Q: A tyrosine sits among the small aliphatic side chains of the site on this target, a short-chain dehydrogenase from Aspergillus. The target sequence is MTESNIVLITGANTGIGYHIVRALYSAEKPYTIIVASRDLSKGEAAITAVKAEFPSSLNELIPLQVDVEYDGSIKEAHDAIESKFGKLDTLVNNAGTVS

The starting design, an 80-residue minibinder, is HEYIYRIFKRIDKDGNIVFTFFFEDESGELLELFSITFFDKNEQTIKDLIRPIFVEFGLAELYEKIDFDAEPQKLRHYVN

Backbone model:
Amino acid sequence: MTESNIVLITGANTGIGYHIVRALYSAEKPYTIIVASRDLSKGEAAITAVKAEFPSSLNELIPLQVDVEYDGSIKEAHDAIESKFGKLDTLVNNAGTVS
Amino acid sequence: HEYIYRIFKRIDKDGNIVFTFFFEDESGELLELFSITFFDKNEQTIKDLIRPIFVEFGLAELYEKIDFDAEPQKLRHYVN
């Protein structure tokens, strides 16, 4: 039995990435959602917005600052998250970080 | 105003299941929107995660057409 589902979402602070975070945060299944962005404050703002929209959700949102895109290095993204959080079940790679 | 979502489901070189979402505008230009890589290959776990994403983008009917035995699989959805 899987105890938690850890999802890394890159480019999550605006645009399409935000909608993906929103979809998973509002889902009934338990997710730990790592909101990765190059600018940590923008990731934190996206988390605040999603929590305000879905105040009853029990899913977890974790901001993470990243210096590089993970789109060309799925292994590096997987290894980094596994090292920090114990595993990575799913990577959502949103290469466009637009405001 | 017409948008075409194209979703490409495949297995990558490491055996991970990958969905890539594209948008095709009226001129026929494809724009990659995002990809989802599943390191855990449990089919139900994948279904549970991808369903709310498909619903968020208005693609619930297309989600029902996913064939987890097909490799690769290409799906299209026209939005008017």

How do they meet?

A: The binder's third strand pairs with the target strand carrying L91 and N93. Its first helix lies across the target helix running through I16 to L24 and reaches that tyrosine, Y31. All structures and binding outcomes here come from computation, with nothing measured in an assay. Each mutant is compared with the template, the best binder so far.

Q: Binder F34, in the strand, and F57, in the helix, both touch target I16 and I20, and F34 also meets N94. Is binding diminished with F34R and F57K?

A: Yes, predicted binding is diminished. The binder shifts, R34 moves to target N93, and K57 finds no lasting partner. Charged side chains probably make a poor cover for two isoleucines.

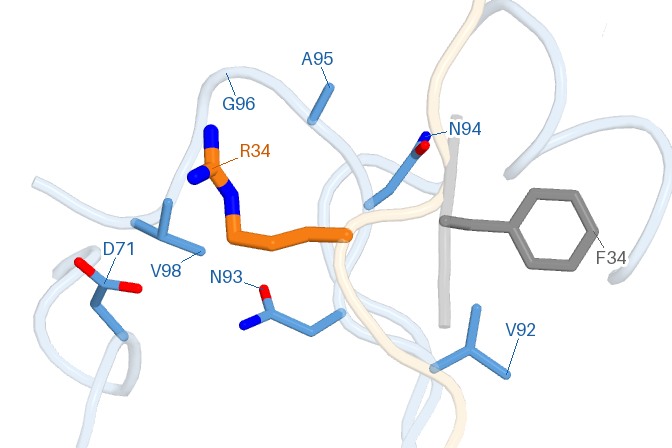
F34R near target V92, N93 and N94, with the old side chain gray, the new one orange and target residues blue. Only one of the repeated predictions is pictured each time, with dashes for its possible hydrogen bonds; the discussion ignores those that don't recur across predictions.

Q: Strand residue I36 rests on target V92. Loop residue F39 touches target I74, H78 and L88 through L91, with a backbone hydrogen bond to D89. What verdict would you give I36E with F39Y?

A: Very unfavourable; predicted binding drops sharply. Y39 only grazes H78 and D89, while E36 stays against V92. Either the loosened loop or a carboxylate pressed against valine could be responsible.

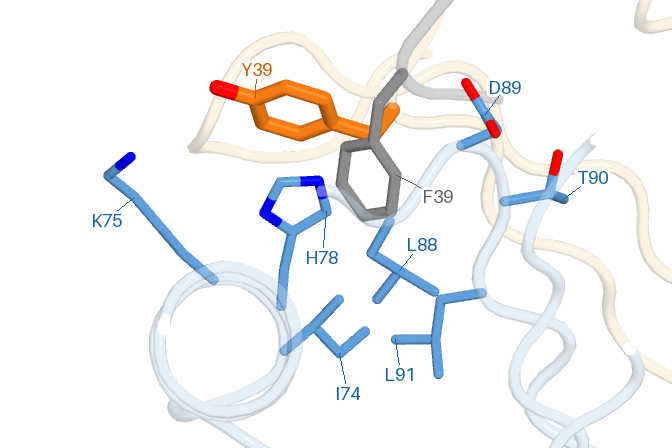
F39Y near target I74, H78, L88 and D89.

Q: In the strand, L33 touches target I16, and S35 bonds to N93 backbone to backbone. How do L33M and S35M change binding?

A: They leave modelled binding about as is. M33 loses I16, though other binder residues pick it up. M35 reaches target I74 and keeps the backbone bond, which needs no particular side chain.

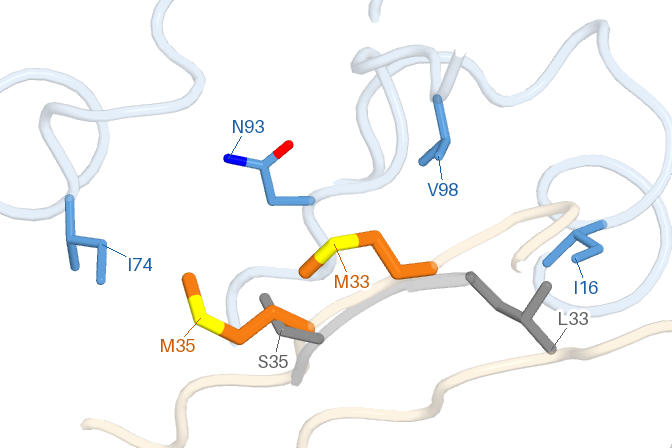
L33M and S35M near target I16, I74 and N93.

Q: Helix residue E56 hydrogen-bonds to target H19, touches A23 and forms a salt bridge with R22. What would you expect from E56K together with F34W, at the I16 and I20 patch?

A: Expect much weaker binding. K56 puts a positive charge beside R22, W34 loses I20, and the binder helix loses hydrogen bonds to target Y31. Repulsion and an oversized ring may both contribute.

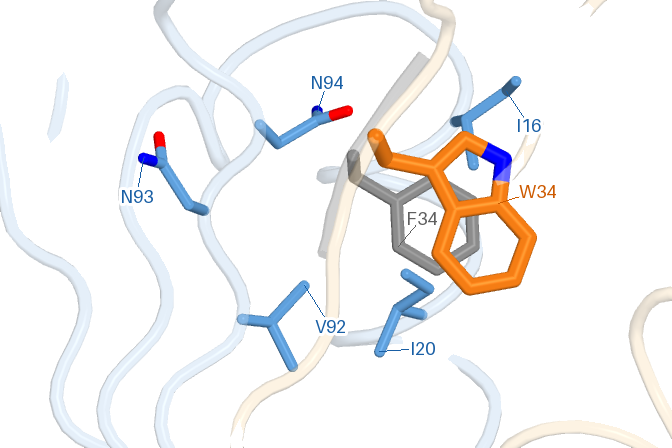
F34W near target I16, I20 and N94.

Q: Helix residue L49 touches target L24, Y31 and T90. Weaker or stronger: L49F plus F39L, in the loop beside target H78?

A: Neither, by prediction, so the template stays. F49 adds target V7 and V92, while L39 keeps only L88 and D89. A gain may be cancelling a loss.

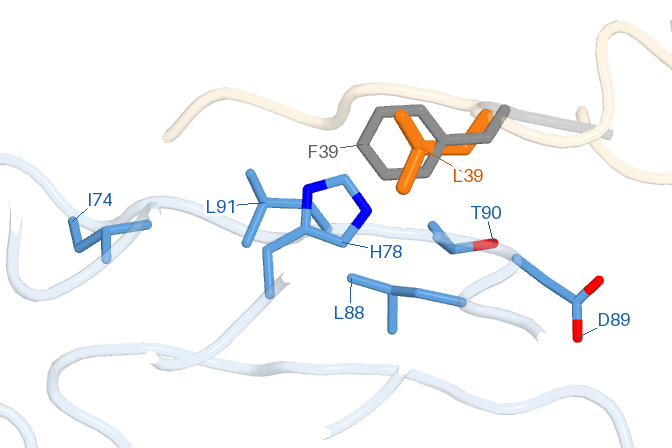
F39L near target H78, L88 and D89.

Q: Is binding diminished with S35L and F39H, at the residues whose backbones pair with target N93 and D89?

A: No, it is predicted to be essentially undiminished. Both backbone bonds survive. H39 covers less surface but hydrogen-bonds to the backbone of target L88, which may compensate.

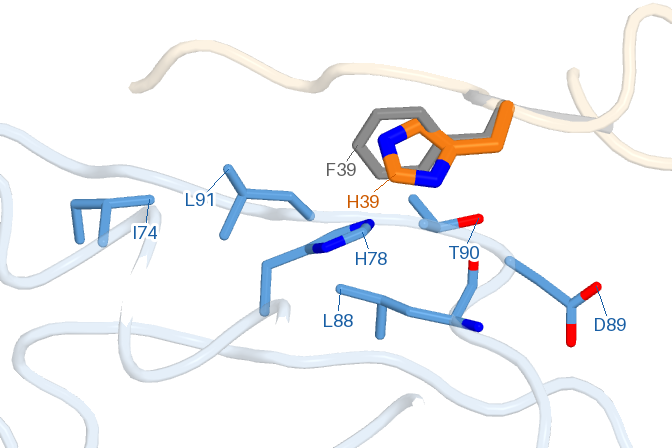
F39H near target H78, L88 and D89.

Q: Helix residue D48 touches target K29, and its backbone bonds to Y31. What is the verdict on D48E with S35D, opposite target N93?

A: Neutral; computed binding is flat. D35 keeps the strand pairing, and E48 gains a salt bridge with K29. Such bridges often yield little when water competes for both charges.

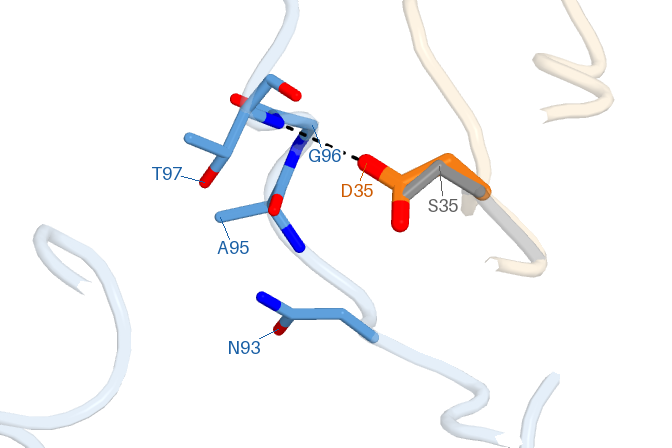
S35D near target N93 and A95.

Q: Helix residue P52 sits against target A23 and A27, and I36 against V92. How do P52L and I36N change binding?

A: They erode predicted binding. L52 trades A23 for Y31, and N36 hydrogen-bonds to target N94. The strand pairing slips by two residues, pulling binder F34 off I16 and I20. Losing the nonpolar contact with V92 may permit that slide.

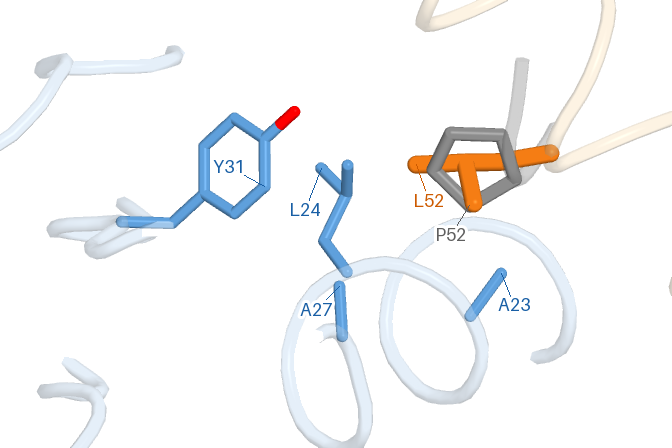
P52L near target A23, A27 and Y31.

Q: What would you expect from S35D, again facing target N93, with F57N, which replaces a ring lying on I16 and I20?

A: Expect weaker binding, likely. D35 keeps its backbone bond, but N57 merely brushes target H19, and the helix loses bonds to Y31. Since S35D is tolerated alongside D48E, uncovering the isoleucines is the likelier cause.

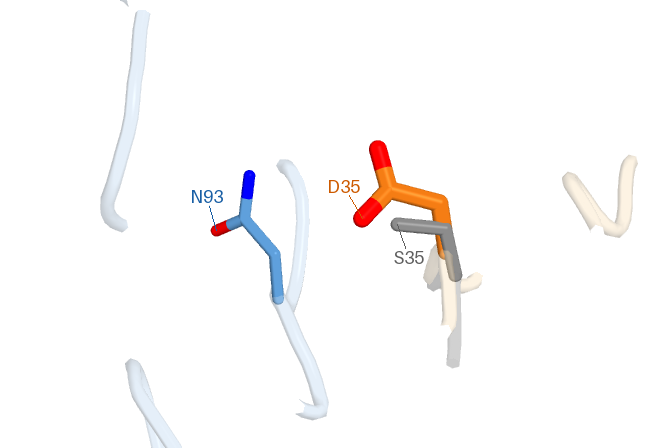
S35D near target N93.

Q: Strand residue T37 pairs with the backbone of target L91, and E56 bridges to R22. Weaker or stronger: T37M with E56Q?

A: Neither, in the predictions. M37 keeps the pairing and adds target I74. Q56 still lies on H19 and A23, without the hydrogen bond or salt bridge. Either those are dispensable here or M37 makes up for them.

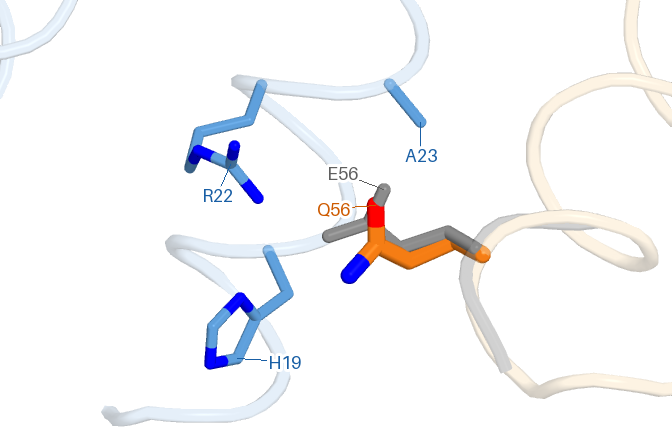
E56Q near target H19, R22 and A23.

Q: L49 touches target L24, Y31 and T90, and P52 touches A23 and A27. Is binding diminished with L49F and P52I?

A: No; predicted binding is enhanced, and this becomes the template. F49 again reaches V7 and V92, and I52 adds Y31. The larger ring plausibly fills the nonpolar space between the target's helix and sheet, though neither mutation is tested alone.

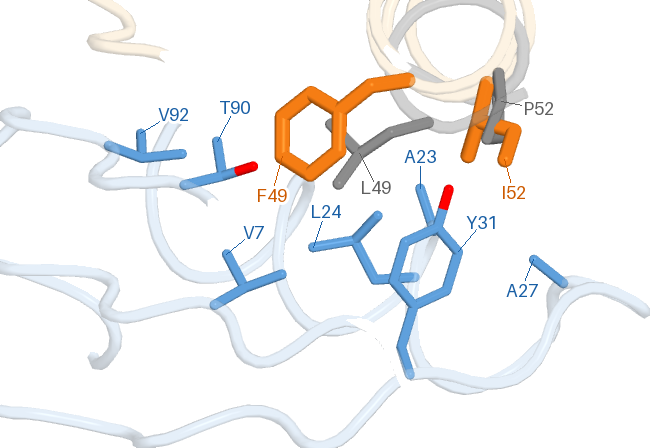
L49F and P52I near target V7, A23, L24, Y31 and V92.

Q: In the binder helix, E43 has no regular partner and T45 just grazes target N5. What verdict would you give E43K with T45Y?

A: Favourable; modelled binding goes up, and both join the template. Y45 lies against N5 and hydrogen-bonds to target T90, while binder K41 gains contacts with N5 and D89. Tyrosine's reach and hydroxyl probably suit this polar rim. K43 makes no steady contact, but a charge effect remains possible.

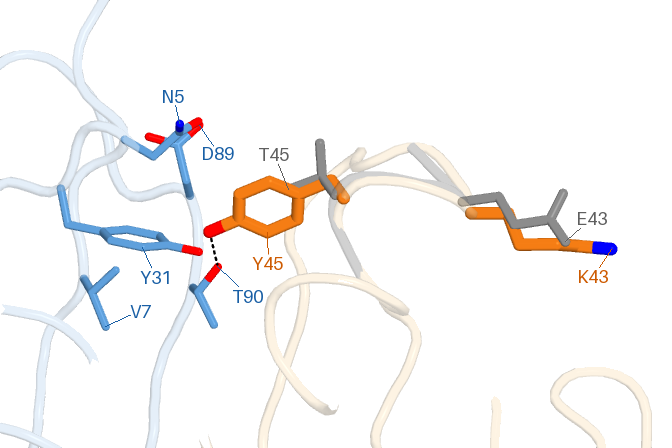
T45Y and E43K, with target N5, D89 and T90.

Q: Loop residue D14 hardly meets target K75, while F34 covers I16, I20 and N94. How do D14Y and F34S change binding?

A: They erode computed binding. Y14 remains marginal, and S34 hydrogen-bonds to N94 but leaves both isoleucines. One polar bond seems a poor exchange for that nonpolar contact.

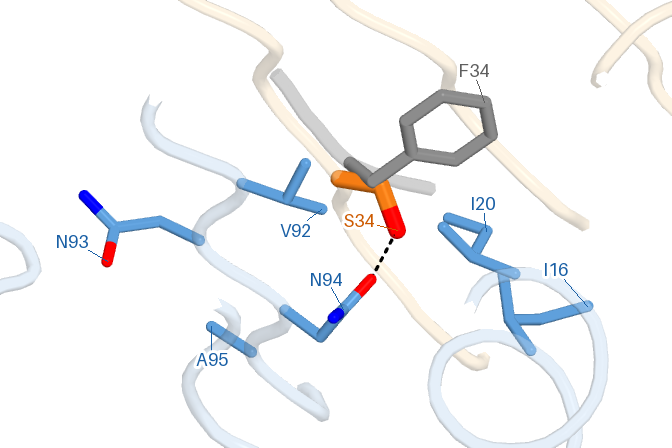
F34S near target I16, I20 and N94.

Q: Strand residue F38 rests on target T90, and F39 spreads over H78, L88 and their neighbours. What would you expect from F38Y with F39L?

A: Expect weaker binding, probably. Y38 barely reaches T90, L39 keeps just L88 and its backbone bond to D89, and binder I36 loses target V92. F39L is tolerated earlier, so the added hydroxyl is suspect, although L49F may have masked a cost in that mutant.

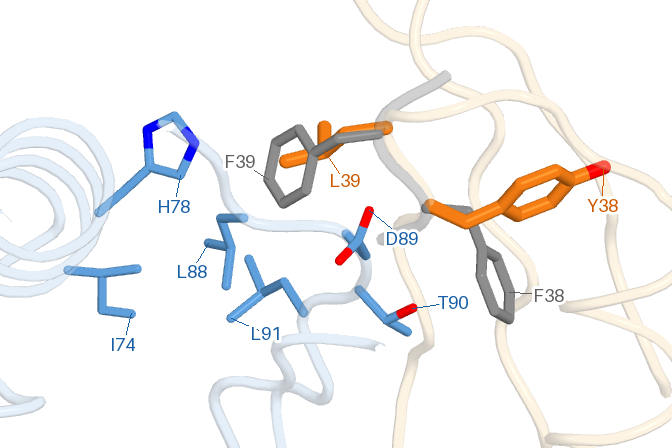
F38Y and F39L near target L88, D89 and T90.

Q: I52 now touches target A23, L24, A27 and Y31, while P72, in the binder's fourth strand, has no steady contact. Weaker or stronger: I52P with P72K?

A: Stronger, by prediction, making this the template. The restored P52 touches only A23 and A27, K72 stays out of the interface, and binder D40 takes over from K41 at target D89. The contacts don't explain the gain. It does suggest that F49 matters more than I52 in their earlier pairing.

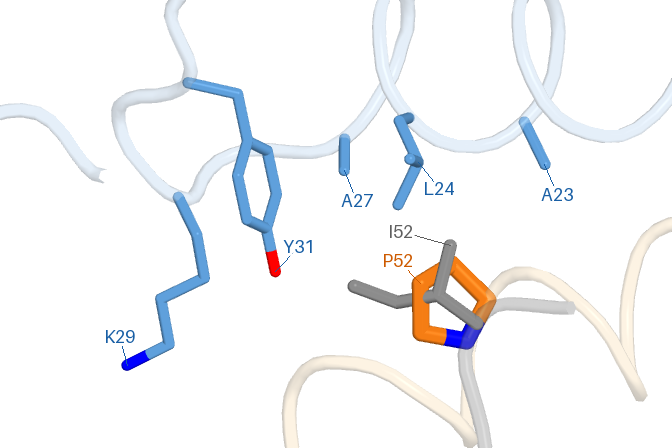
I52P near target A23, L24, A27 and Y31.

Q: S35 pairs with target N93, and E56 engages H19, R22 and A23. Is binding diminished with S35L and E56Q on this template?

A: Yes, predicted binding falls. L35 keeps its backbone bond, but Q56 retains only A23, and binder P52 loses both target alanines. Each mutation is tolerated in an earlier pairing, so context seems to matter: the glutamate may help seat the helix here, with no M37 to compensate for its loss.

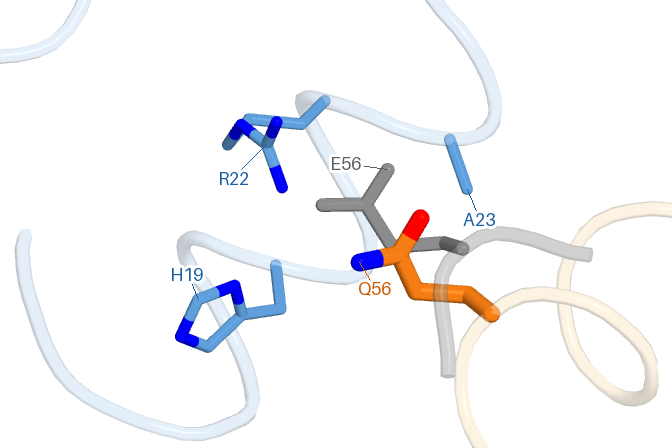
E56Q near target H19, R22 and A23.

Q: Strand residue E32 has no steady partner, and F34 lies on target I16, I20 and N94. What is the verdict on E32W with F34M?

A: Unfavourable; modelled binding goes down. W32 touches target I16 and G96 and hydrogen-bonds to N94. M34 holds I20 and gains V92, but both it and binder L33 lose I16. The tryptophan may displace its neighbours, or methionine may fit less well than the flat ring.

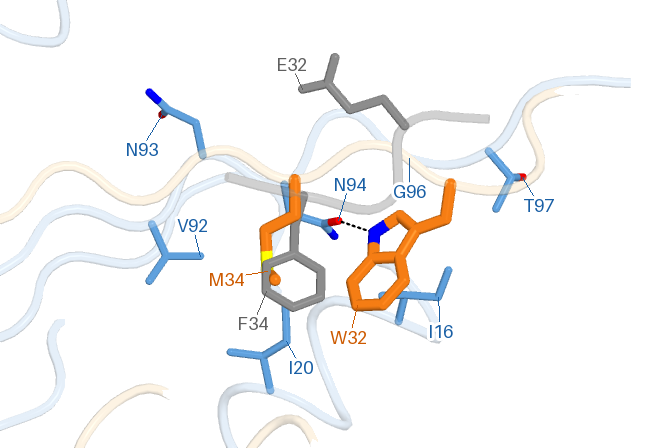
E32W and F34M near target I16, I20, V92 and N94.

Q: Which design comes out best overall?

A: The one carrying E43K, T45Y, L49F and P72K. It is predicted to bind far better than the start, with a confidently modelled interface. Its sequence is HEYIYRIFKRIDKDGNIVFTFFFEDESGELLELFSITFFDKNKQYIKDFIRPIFVEFGLAELYEKIDFDAEKQKLRHYVN

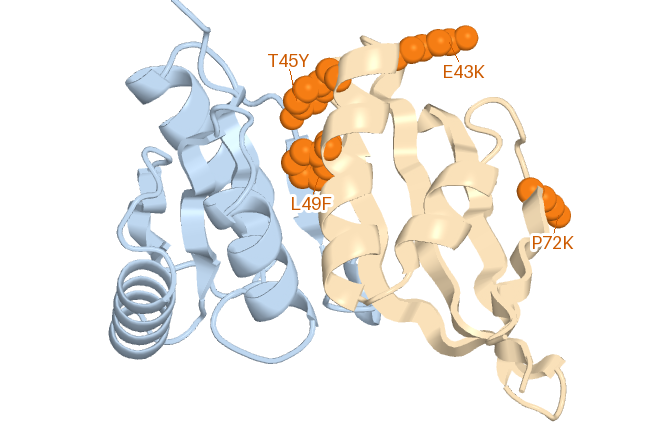
The whole final complex, with the target pale blue, the binder pale orange and side chains that differ from the start as orange spheres.

Q: What does this target want from a binder?

A: The predictions favor a strand paired through binder positions 35, 37 and 39 with target N93, L91 and D89. Position 35 accepts varied side chains, while I36 and F38 supply nonpolar contact with target V92 and T90. Phenylalanine covers the most surface at 39, though histidine and leucine can be tolerated.

They favor phenylalanines at 34 and 57 over target I16 and I20, and another at 49 reaching V7, L24, Y31 and V92. At the edges, they favor tyrosine at 45 for target N5 and T90, and glutamate at 56 for H19 and R22. Proline suffices at 52, and the lysines at 43 and 72 have no clear role.

They disfavor polar or charged residues at 34, 36 and 57, and a positive charge facing target R22. Every mutant that replaces F34 is predicted to bind more weakly. Because the mutations come in pairs, each single-position preference remains an inference.